Side-chain swaps in a minibinder against leucyl-tRNA synthetase

The target was leucyl-tRNA synthetase from Gammaproteobacteria.

Target sequence: MTRYLSAFCLLLPATLMGAQVEREYNPDSGIETVQVEHPGMSLQLLPLNRDYVAAVFSARGLPPDIVASTRQYCTFGTILRNIGDEVLEYDLTRWRYVTPDGRTHRVKTKTEWLEEWRGRNLAFRWVLLHEAQTYQPGDWGQGFTTVELPPGTRFDLHYVWTQGGELHEAKLEDVRCAPEGVPQSAP

Starting binder sequence: NDDEDEEEVERLFMSLLMKLLKKMHTGKIKLEKAIKIINELFDEFKKAKSKKEKIKIVKEYMKEN

Backbone model:
Amino acid sequence: MTRYLSAFCLLLPATLMGAQVEREYNPDSGIETVQVEHPGMSLQLLPLNRDYVAAVFSARGLPPDIVASTRQYCTFGTILRNIGDEVLEYDLTRWRYVTPDGRTHRVKTKTEWLEEWRGRNLAFRWVLLHEAQTYQPGDWGQGFTTVELPPGTRFDLHYVWTQGGELHEAKLEDVRCAPEGVPQSAP
Amino acid sequence: NDDEDEEEVERLFMSLLMKLLKKMHTGKIKLEKAIKIINELFDEFKKAKSKKEKIKIVKEYMKEN
Repeated sequence: MTRYLSAFCLLLPATLMGAQVEREYNPDSGIETVQVEHPGMSLQLLPLNRDYVAAVFSARGLPPDIVASTRQYCTFGTILRNIGDEVLEYDLTRWRYVTPDGRTHRVKTKTEWLEEWRGRNLAFRWVLLHEAQTYQPGDWGQGFTTVELPPGTRFDLHYVWTQGGELHEAKLEDVRCAPEGVPQSAP
Repeated sequence: NDDEDEEEVERLFMSLLMKLLKKMHTGKIKLEKAIKIINELFDEFKKAKSKKEKIKIVKEYMKEN
């Protein structure tokens, strides 16, 4: 008499997703901002019109050829917060974006921009979001992030971070580059 | 010191940029106005004699905008 079938398979439901996504669309500008909150991490993406980006870079004294090169990119004011109780690390070199044609691309990082500017002796470093950082609980940062896409383009953002030594991966679908601005009317 | 003052200028400038961006998104200012503000700040930065003067200028722009 040897039946022991006392296997409990405690099948926990795989309830994922603590992420809360909020979008705000302005119909006059065509700009859509995105904020996502995970239990321990918050990310905001605020698209910038590329004329605004050009004005910022020009105001910081970047040469005209460098300012012009920024027009090949769409830029996001990016805010990243550690809203949890464990140390958070991110590394933008591990972030990807997927375009409507299904191709996967790398985010262009501050380090990559600074490498292109090497030899030009430019001190324009902090406006771009740091490529990688370690945040203590309650820490946050902001800066520009860039993807090589034309105005109005949609993409999916695949982002990662480590928190408390655990890897987290997430996707924001249908992130939008700022559209081209409308021409100013004659005075 | 001078390095700390430069970091403060850069932080304040970034804060101003984000404030203007949020105002544009909520329709409180137009793109042309935001660009004008940035260009005016740049013109004042060219005249500033020190990093501490730049800090004062950016703080004033933050209060007015």

Every structure and binding effect described here was computed, and none was measured.

1. As a result of L21M, predicted affinity was neither gained nor lost. In the binder's first helix, L21 sat against target L46 and L48, and methionine kept both contacts. A flexible hydrophobic side chain of similar size apparently served as well as leucine in this arrangement. The starting design remained the template.

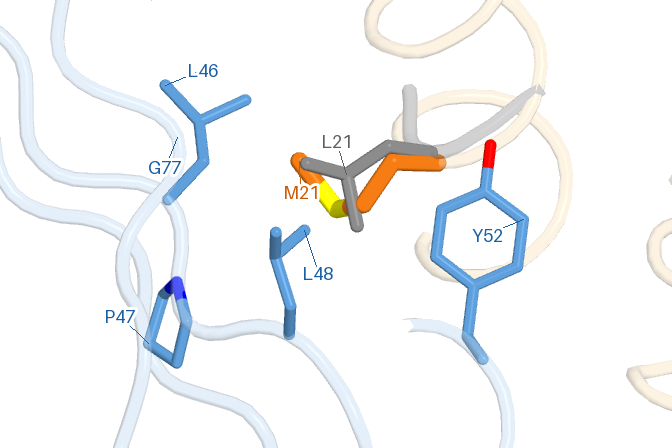
L21M, with the old side chain in gray, the new one in orange, and target L46, P47, L48, Y52 and G77 in blue. Each close-up shows one of several predicted models, with close polar atoms joined by dashes; the text counts only contacts that most of the models share.

2. With L31A in place, the binder was expected to bind worse than the template. L31, in the second helix, had rested on target N49 and Y52, whereas alanine made no lasting contact, probably because its methyl group was too short to reach. The salt bridge from binder E10 to target R60 also disappeared. Leucine stayed.

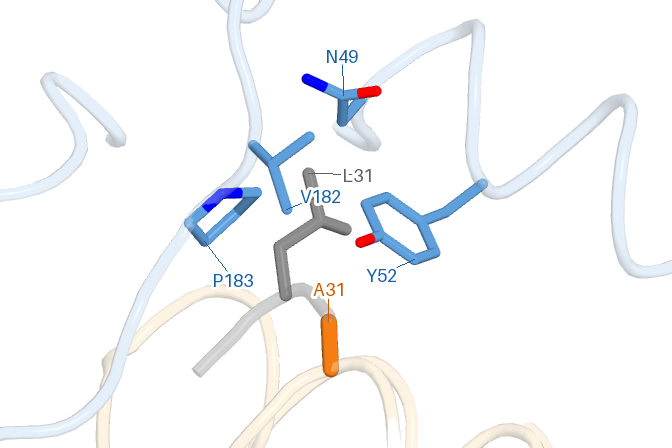
L31A beside target N49, Y52, V182 and P183.

3. Pairing L20W with I38W greatly impaired modelled binding. Position 20, in the first helix, only grazed target Y52 with either side chain, while position 38, in the second, moved from target Y52 to V56. Binder L17 and L21 picked up aromatic contacts, but L17 lost its backbone hydrogen bond to target Y52, and binder E10 and F13 both let go of target R60. The bulky indoles may have distorted the fit, though neither could be blamed alone. Both were dropped.

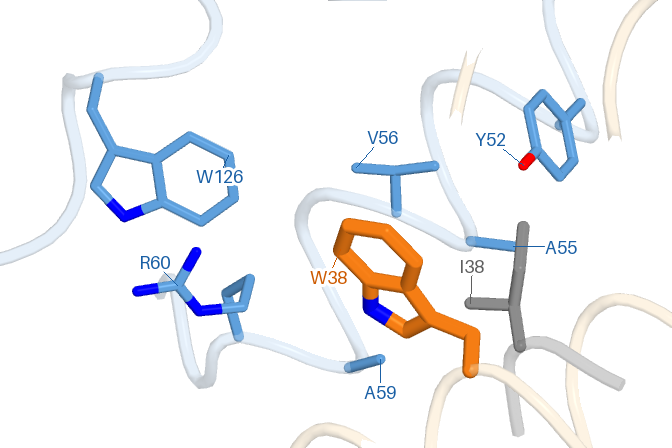
I38W with target Y52, A55, V56, A59, R60 and W126.

4. The E10Y/H25K mutant's affinity was estimated to be far lower than the template's. In the first helix, E10 had paired with target R60 and touched W126, while H25 had made a backbone hydrogen bond to target N26 and leaned on T33. The mutant could not be placed reliably on the target, so its contacts offered no explanation. Removing the acid or adding a long, positively charged side chain could each have mattered, and neither swap was kept.

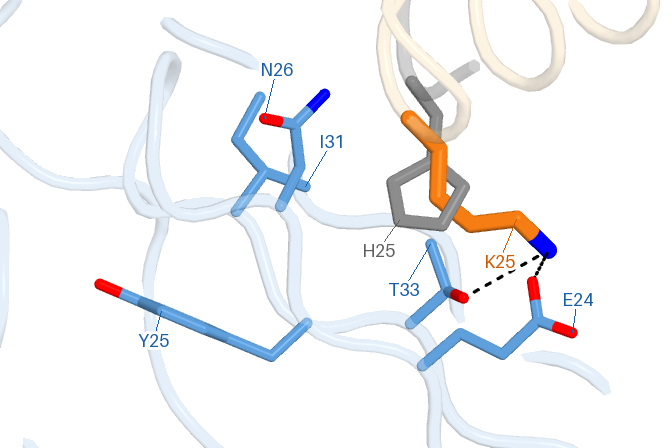
H25K near target E24, Y25, N26, I31 and T33.

5. The I38F mutant was predicted to be a much weaker binder than the template. I38 had lain against target Y52, and with phenylalanine no trustworthy binding arrangement emerged. An aromatic neighbor might seem to invite ring stacking, but this single swap suggested that the site suited a compact aliphatic side chain better. Isoleucine stayed.

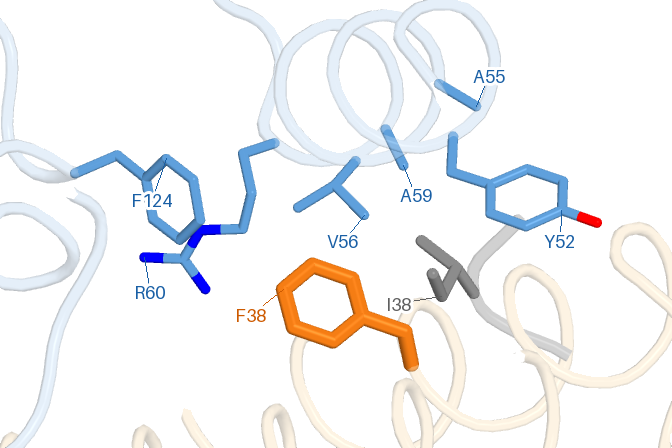
I38F with target Y52, A55, V56, A59, R60 and F124.

6. Mutant L20P/E32M, modelled against the target, showed a large loss in affinity. L20 had only brushed target Y52, and E32, in the second helix, had touched target Q184. The new complex was too uncertain to interpret. Proline lacks the amide hydrogen that a helix needs, so damage to the first helix was plausible, although its effect was not separated from that of E32M. The template was unchanged.

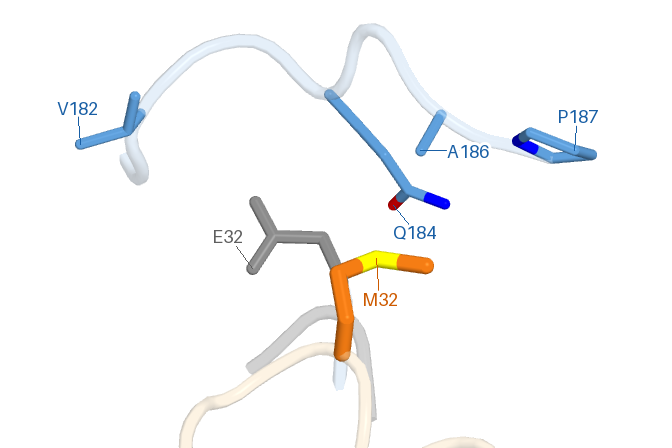
E32M beside target V182, Q184, A186 and P187.

7. As a result of E32A and I38Y, much of the predicted affinity was lost. A32 still touched target Q184, which binder K30 now reached too. Position 38 left target Y52 for V56 and A59, while binder A34 lost target Y52 and binder F13 lost target R60. This fit the idea that a ring at 38 unsettled the second helix, though E32A may have contributed. Neither was carried forward.

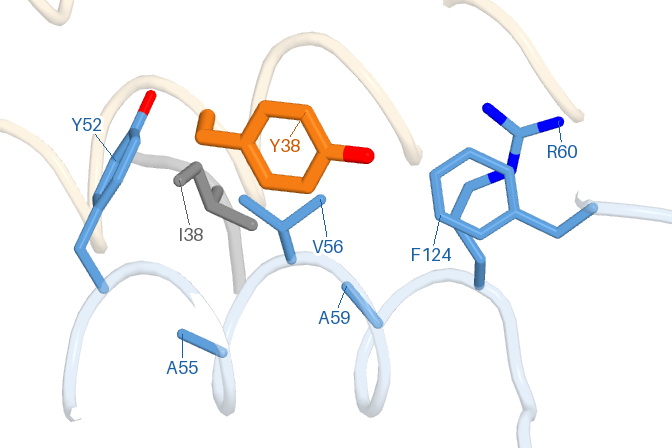
I38Y with target Y52, A55, V56, A59, R60 and F124.

8. With M18Q in place, the binder was expected to bind far worse. M18, in the first helix, had nestled against target G77 and I79, and the mutant had no dependable placement. Glycine leaves room for a side chain to approach closely, and burying a polar amide there without a hydrogen-bond partner would probably be costly. Methionine was retained.

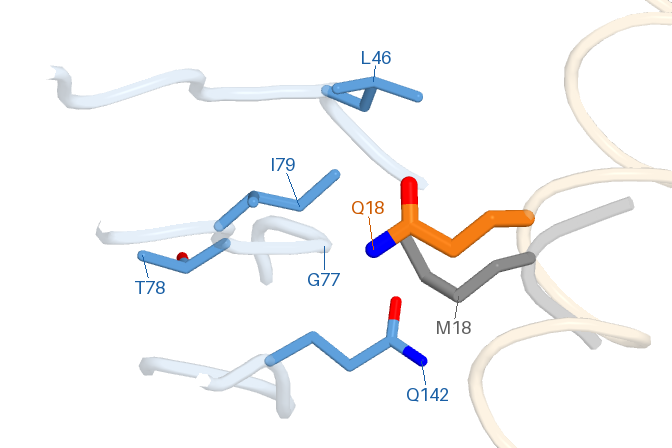
M18Q among target L46, G77, T78, I79 and Q142.

9. Combining I35Y with F42Y severely impaired computed binding. Along the second helix, I35 had contacted target D51, Y52 and A55, and F42 had covered target A59. Where the tyrosines would sit remained unclear. Crowding at 35 or a buried hydroxyl at 42 could have been responsible, and both swaps were discarded.

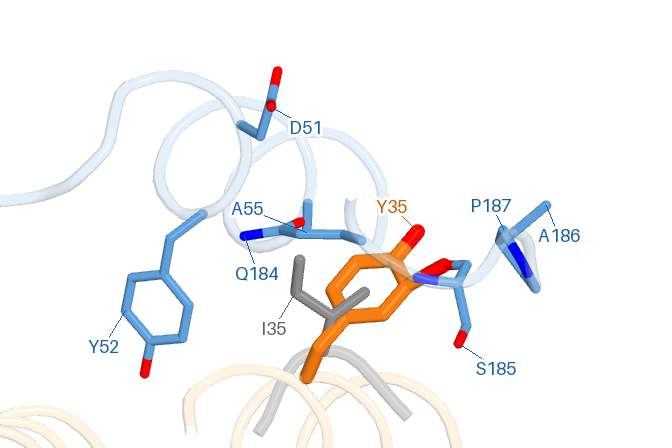
I35Y with target D51, Y52, A55 and the stretch from Q184 to P187.

10. The E32W mutant's affinity was estimated to be lower than the template's. Tryptophan gave up glutamate's contact with target Q184 and found no stable replacement. The binder shifted and made new contacts, including a backbone hydrogen bond from its R11 to target Q142, but lost the E10 and F13 contacts with target R60 and the L17 hydrogen bond to target Y52. A large hydrophobic ring without a partner seemed to offer little, and E32 stayed.

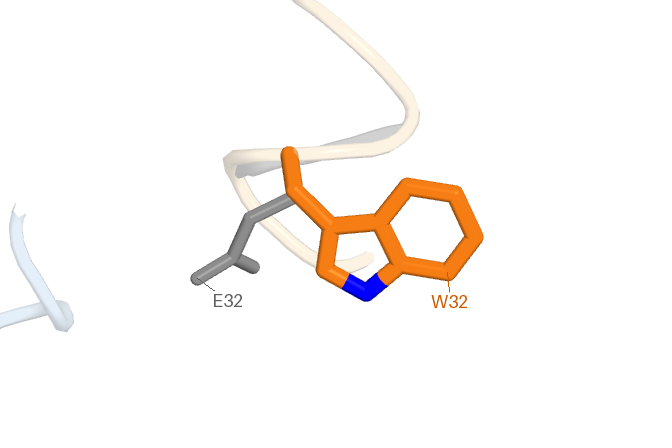
E32W, with the old binder laid onto the new pose and no target residue near enough to draw.

11. The H25E/I38W mutant was predicted to be a far weaker binder than the template. Position 25 exchanged target N26 and T33 for target I31, with no replacement hydrogen bond, and position 38 left target Y52 for V56 and A59. As the binder shifted, its L21 moved from target L46 to F144, and the E10 salt bridge and L17 hydrogen bond broke. Every mutant with a ring at 38 had fared very poorly, so this said little about H25E alone. Both swaps were dropped.

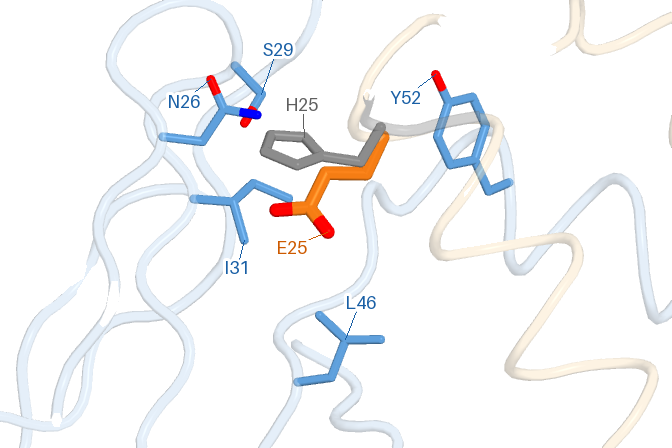
H25E, with the old binder laid onto the new pose, near target N26, S29, I31, L46 and Y52.

12. Mutant H25N, modelled against the target, showed a gain in affinity. In place of histidine's contacts with target N26 and T33, asparagine made a backbone hydrogen bond to target S29, touched target I31 and hydrogen-bonded to the backbone of target P47. The binder settled differently, bringing its F13 onto target F124 and its L17 and L21 onto target F144. The short, neutral amide plausibly suited the exposed loop backbone. The E10 and F13 contacts with target R60 and the L17 hydrogen bond vanished here too, so their loss alone could not explain the earlier setbacks. H25N became the template.

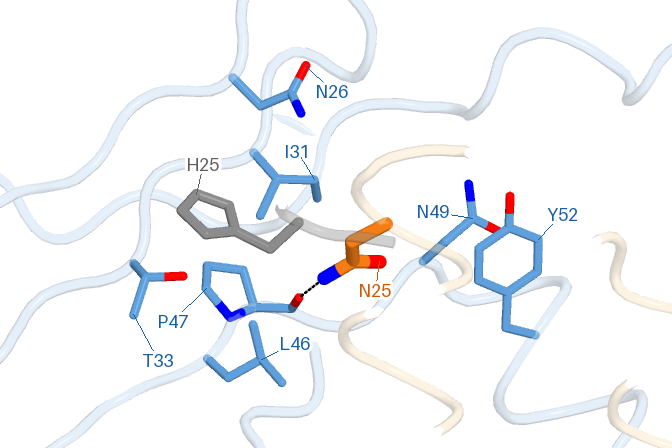
H25N with target N26, I31, T33, L46, P47, N49 and Y52.

13. As a result of F13Q and K33R, predicted affinity rose above that of the H25N template. In the first helix, F13 had touched target F124 and W126, and glutamine kept only W126, which binder M14 and L17 now reached as well. Position 33, in the second helix, had no persistent target contact before or after. Removing the phenyl ring may have let the first helix close around target W126, but an indirect effect of arginine could not be excluded. Both swaps joined the template.

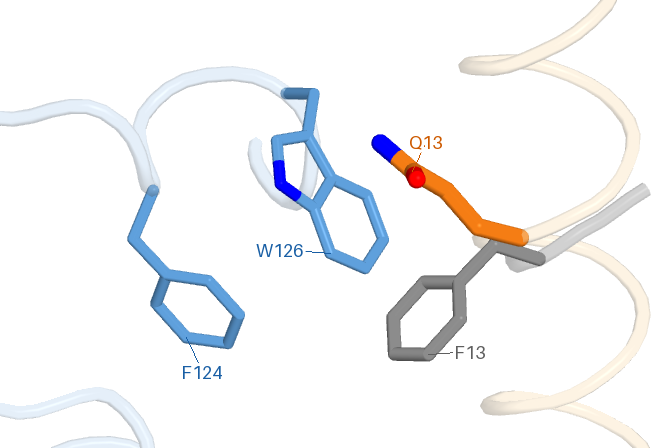
F13Q beside target F124 and W126.

14. With M14L in place, the binder was expected to bind about as well as the template. M14, in the first helix, had spanned target W126, V127, Q142, G143 and F144. The shorter leucine lost G143 and F144, but binder M18 picked up target F144, which may have compensated. The template kept M14.

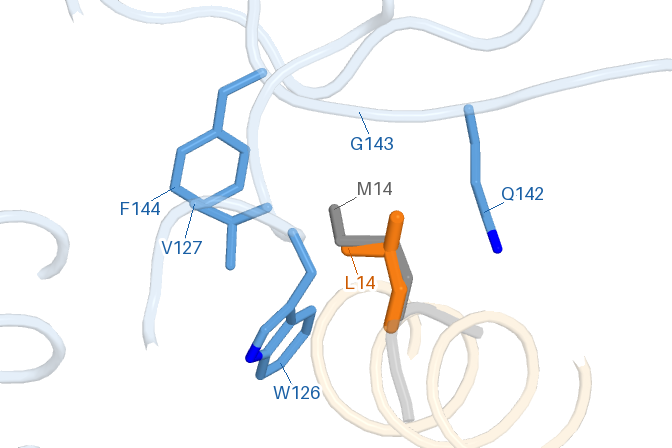
M14L among target W126, V127, Q142, G143 and F144.

15. L21M, made this time on the updated template, impaired predicted binding. L21 now lay against target L48 and F144, and methionine kept L48 but exchanged F144 for target Y52. The binder shifted, gaining hydrogen bonds to target Y52 and T33, while its L31 lost target A55 and its I35 lost target V56 and A59. The swap had been neutral in the starting design, which suggested that the rearranged interface depended more on leucine's shape. L21 stayed.

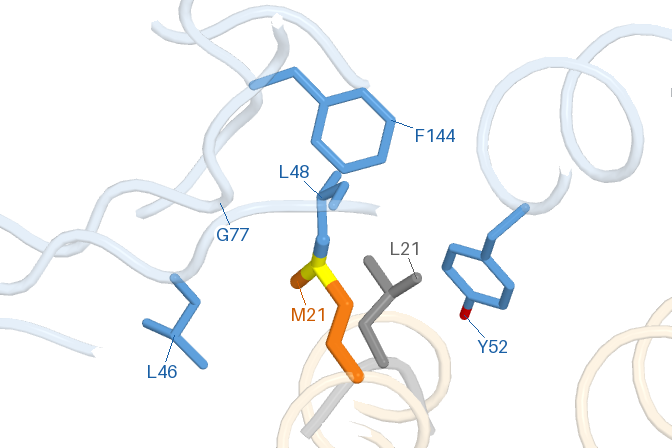
L21M with target L46, L48, Y52, G77 and F144.

The best design overall carried F13Q, H25N and K33R. It was predicted to bind far better than the starting design, with a confidently modelled interface.

Final binder sequence: NDDEDEEEVERLQMSLLMKLLKKMNTGKIKLERAIKIINELFDEFKKAKSKKEKIKIVKEYMKEN

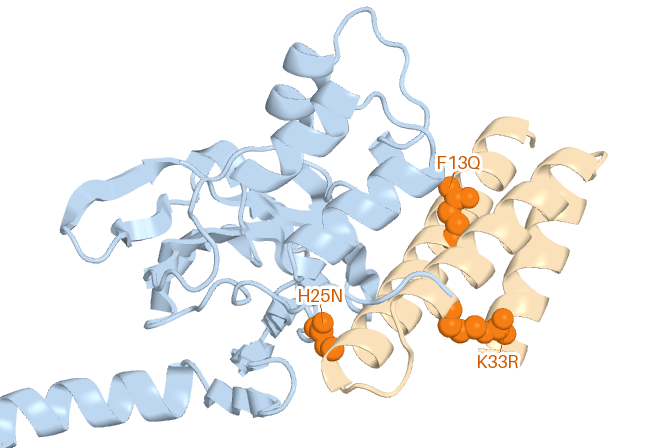
The whole final complex, with the target in pale blue, the binder in pale orange and the side chains changed by F13Q, H25N and K33R as orange spheres.

For this target, the predictions favored a hydrophobic stripe along the binder's first helix: methionine or leucine at 14 against target W126 and V127, L17 against target V56 and W126, M18 over target G77, and leucine at 21 against target L48 and F144. Polar residues complemented it, with asparagine at 25 bonding to target S29 and P47, and S15 to target Q142. Glutamine at 13, beside target W126, was favored together with arginine at 33. On the second helix, L31, I35 and F42 supplied nonpolar cover for the target helix running from Y52 to R60.

The predictions argued against aromatic rings at 38, glutamine at 18, alanine at 31, tryptophan at 32 and, once the interface had rearranged, methionine at 21. Proline at 20, charged residues at 25 and tyrosines at 10, 35 and 42 appeared only in unfavorable double mutants, so the case against each was less certain. Keeping the salt bridge to target R60 appeared to matter less than close packing around target W126 and F144 and a well-placed amide at 25.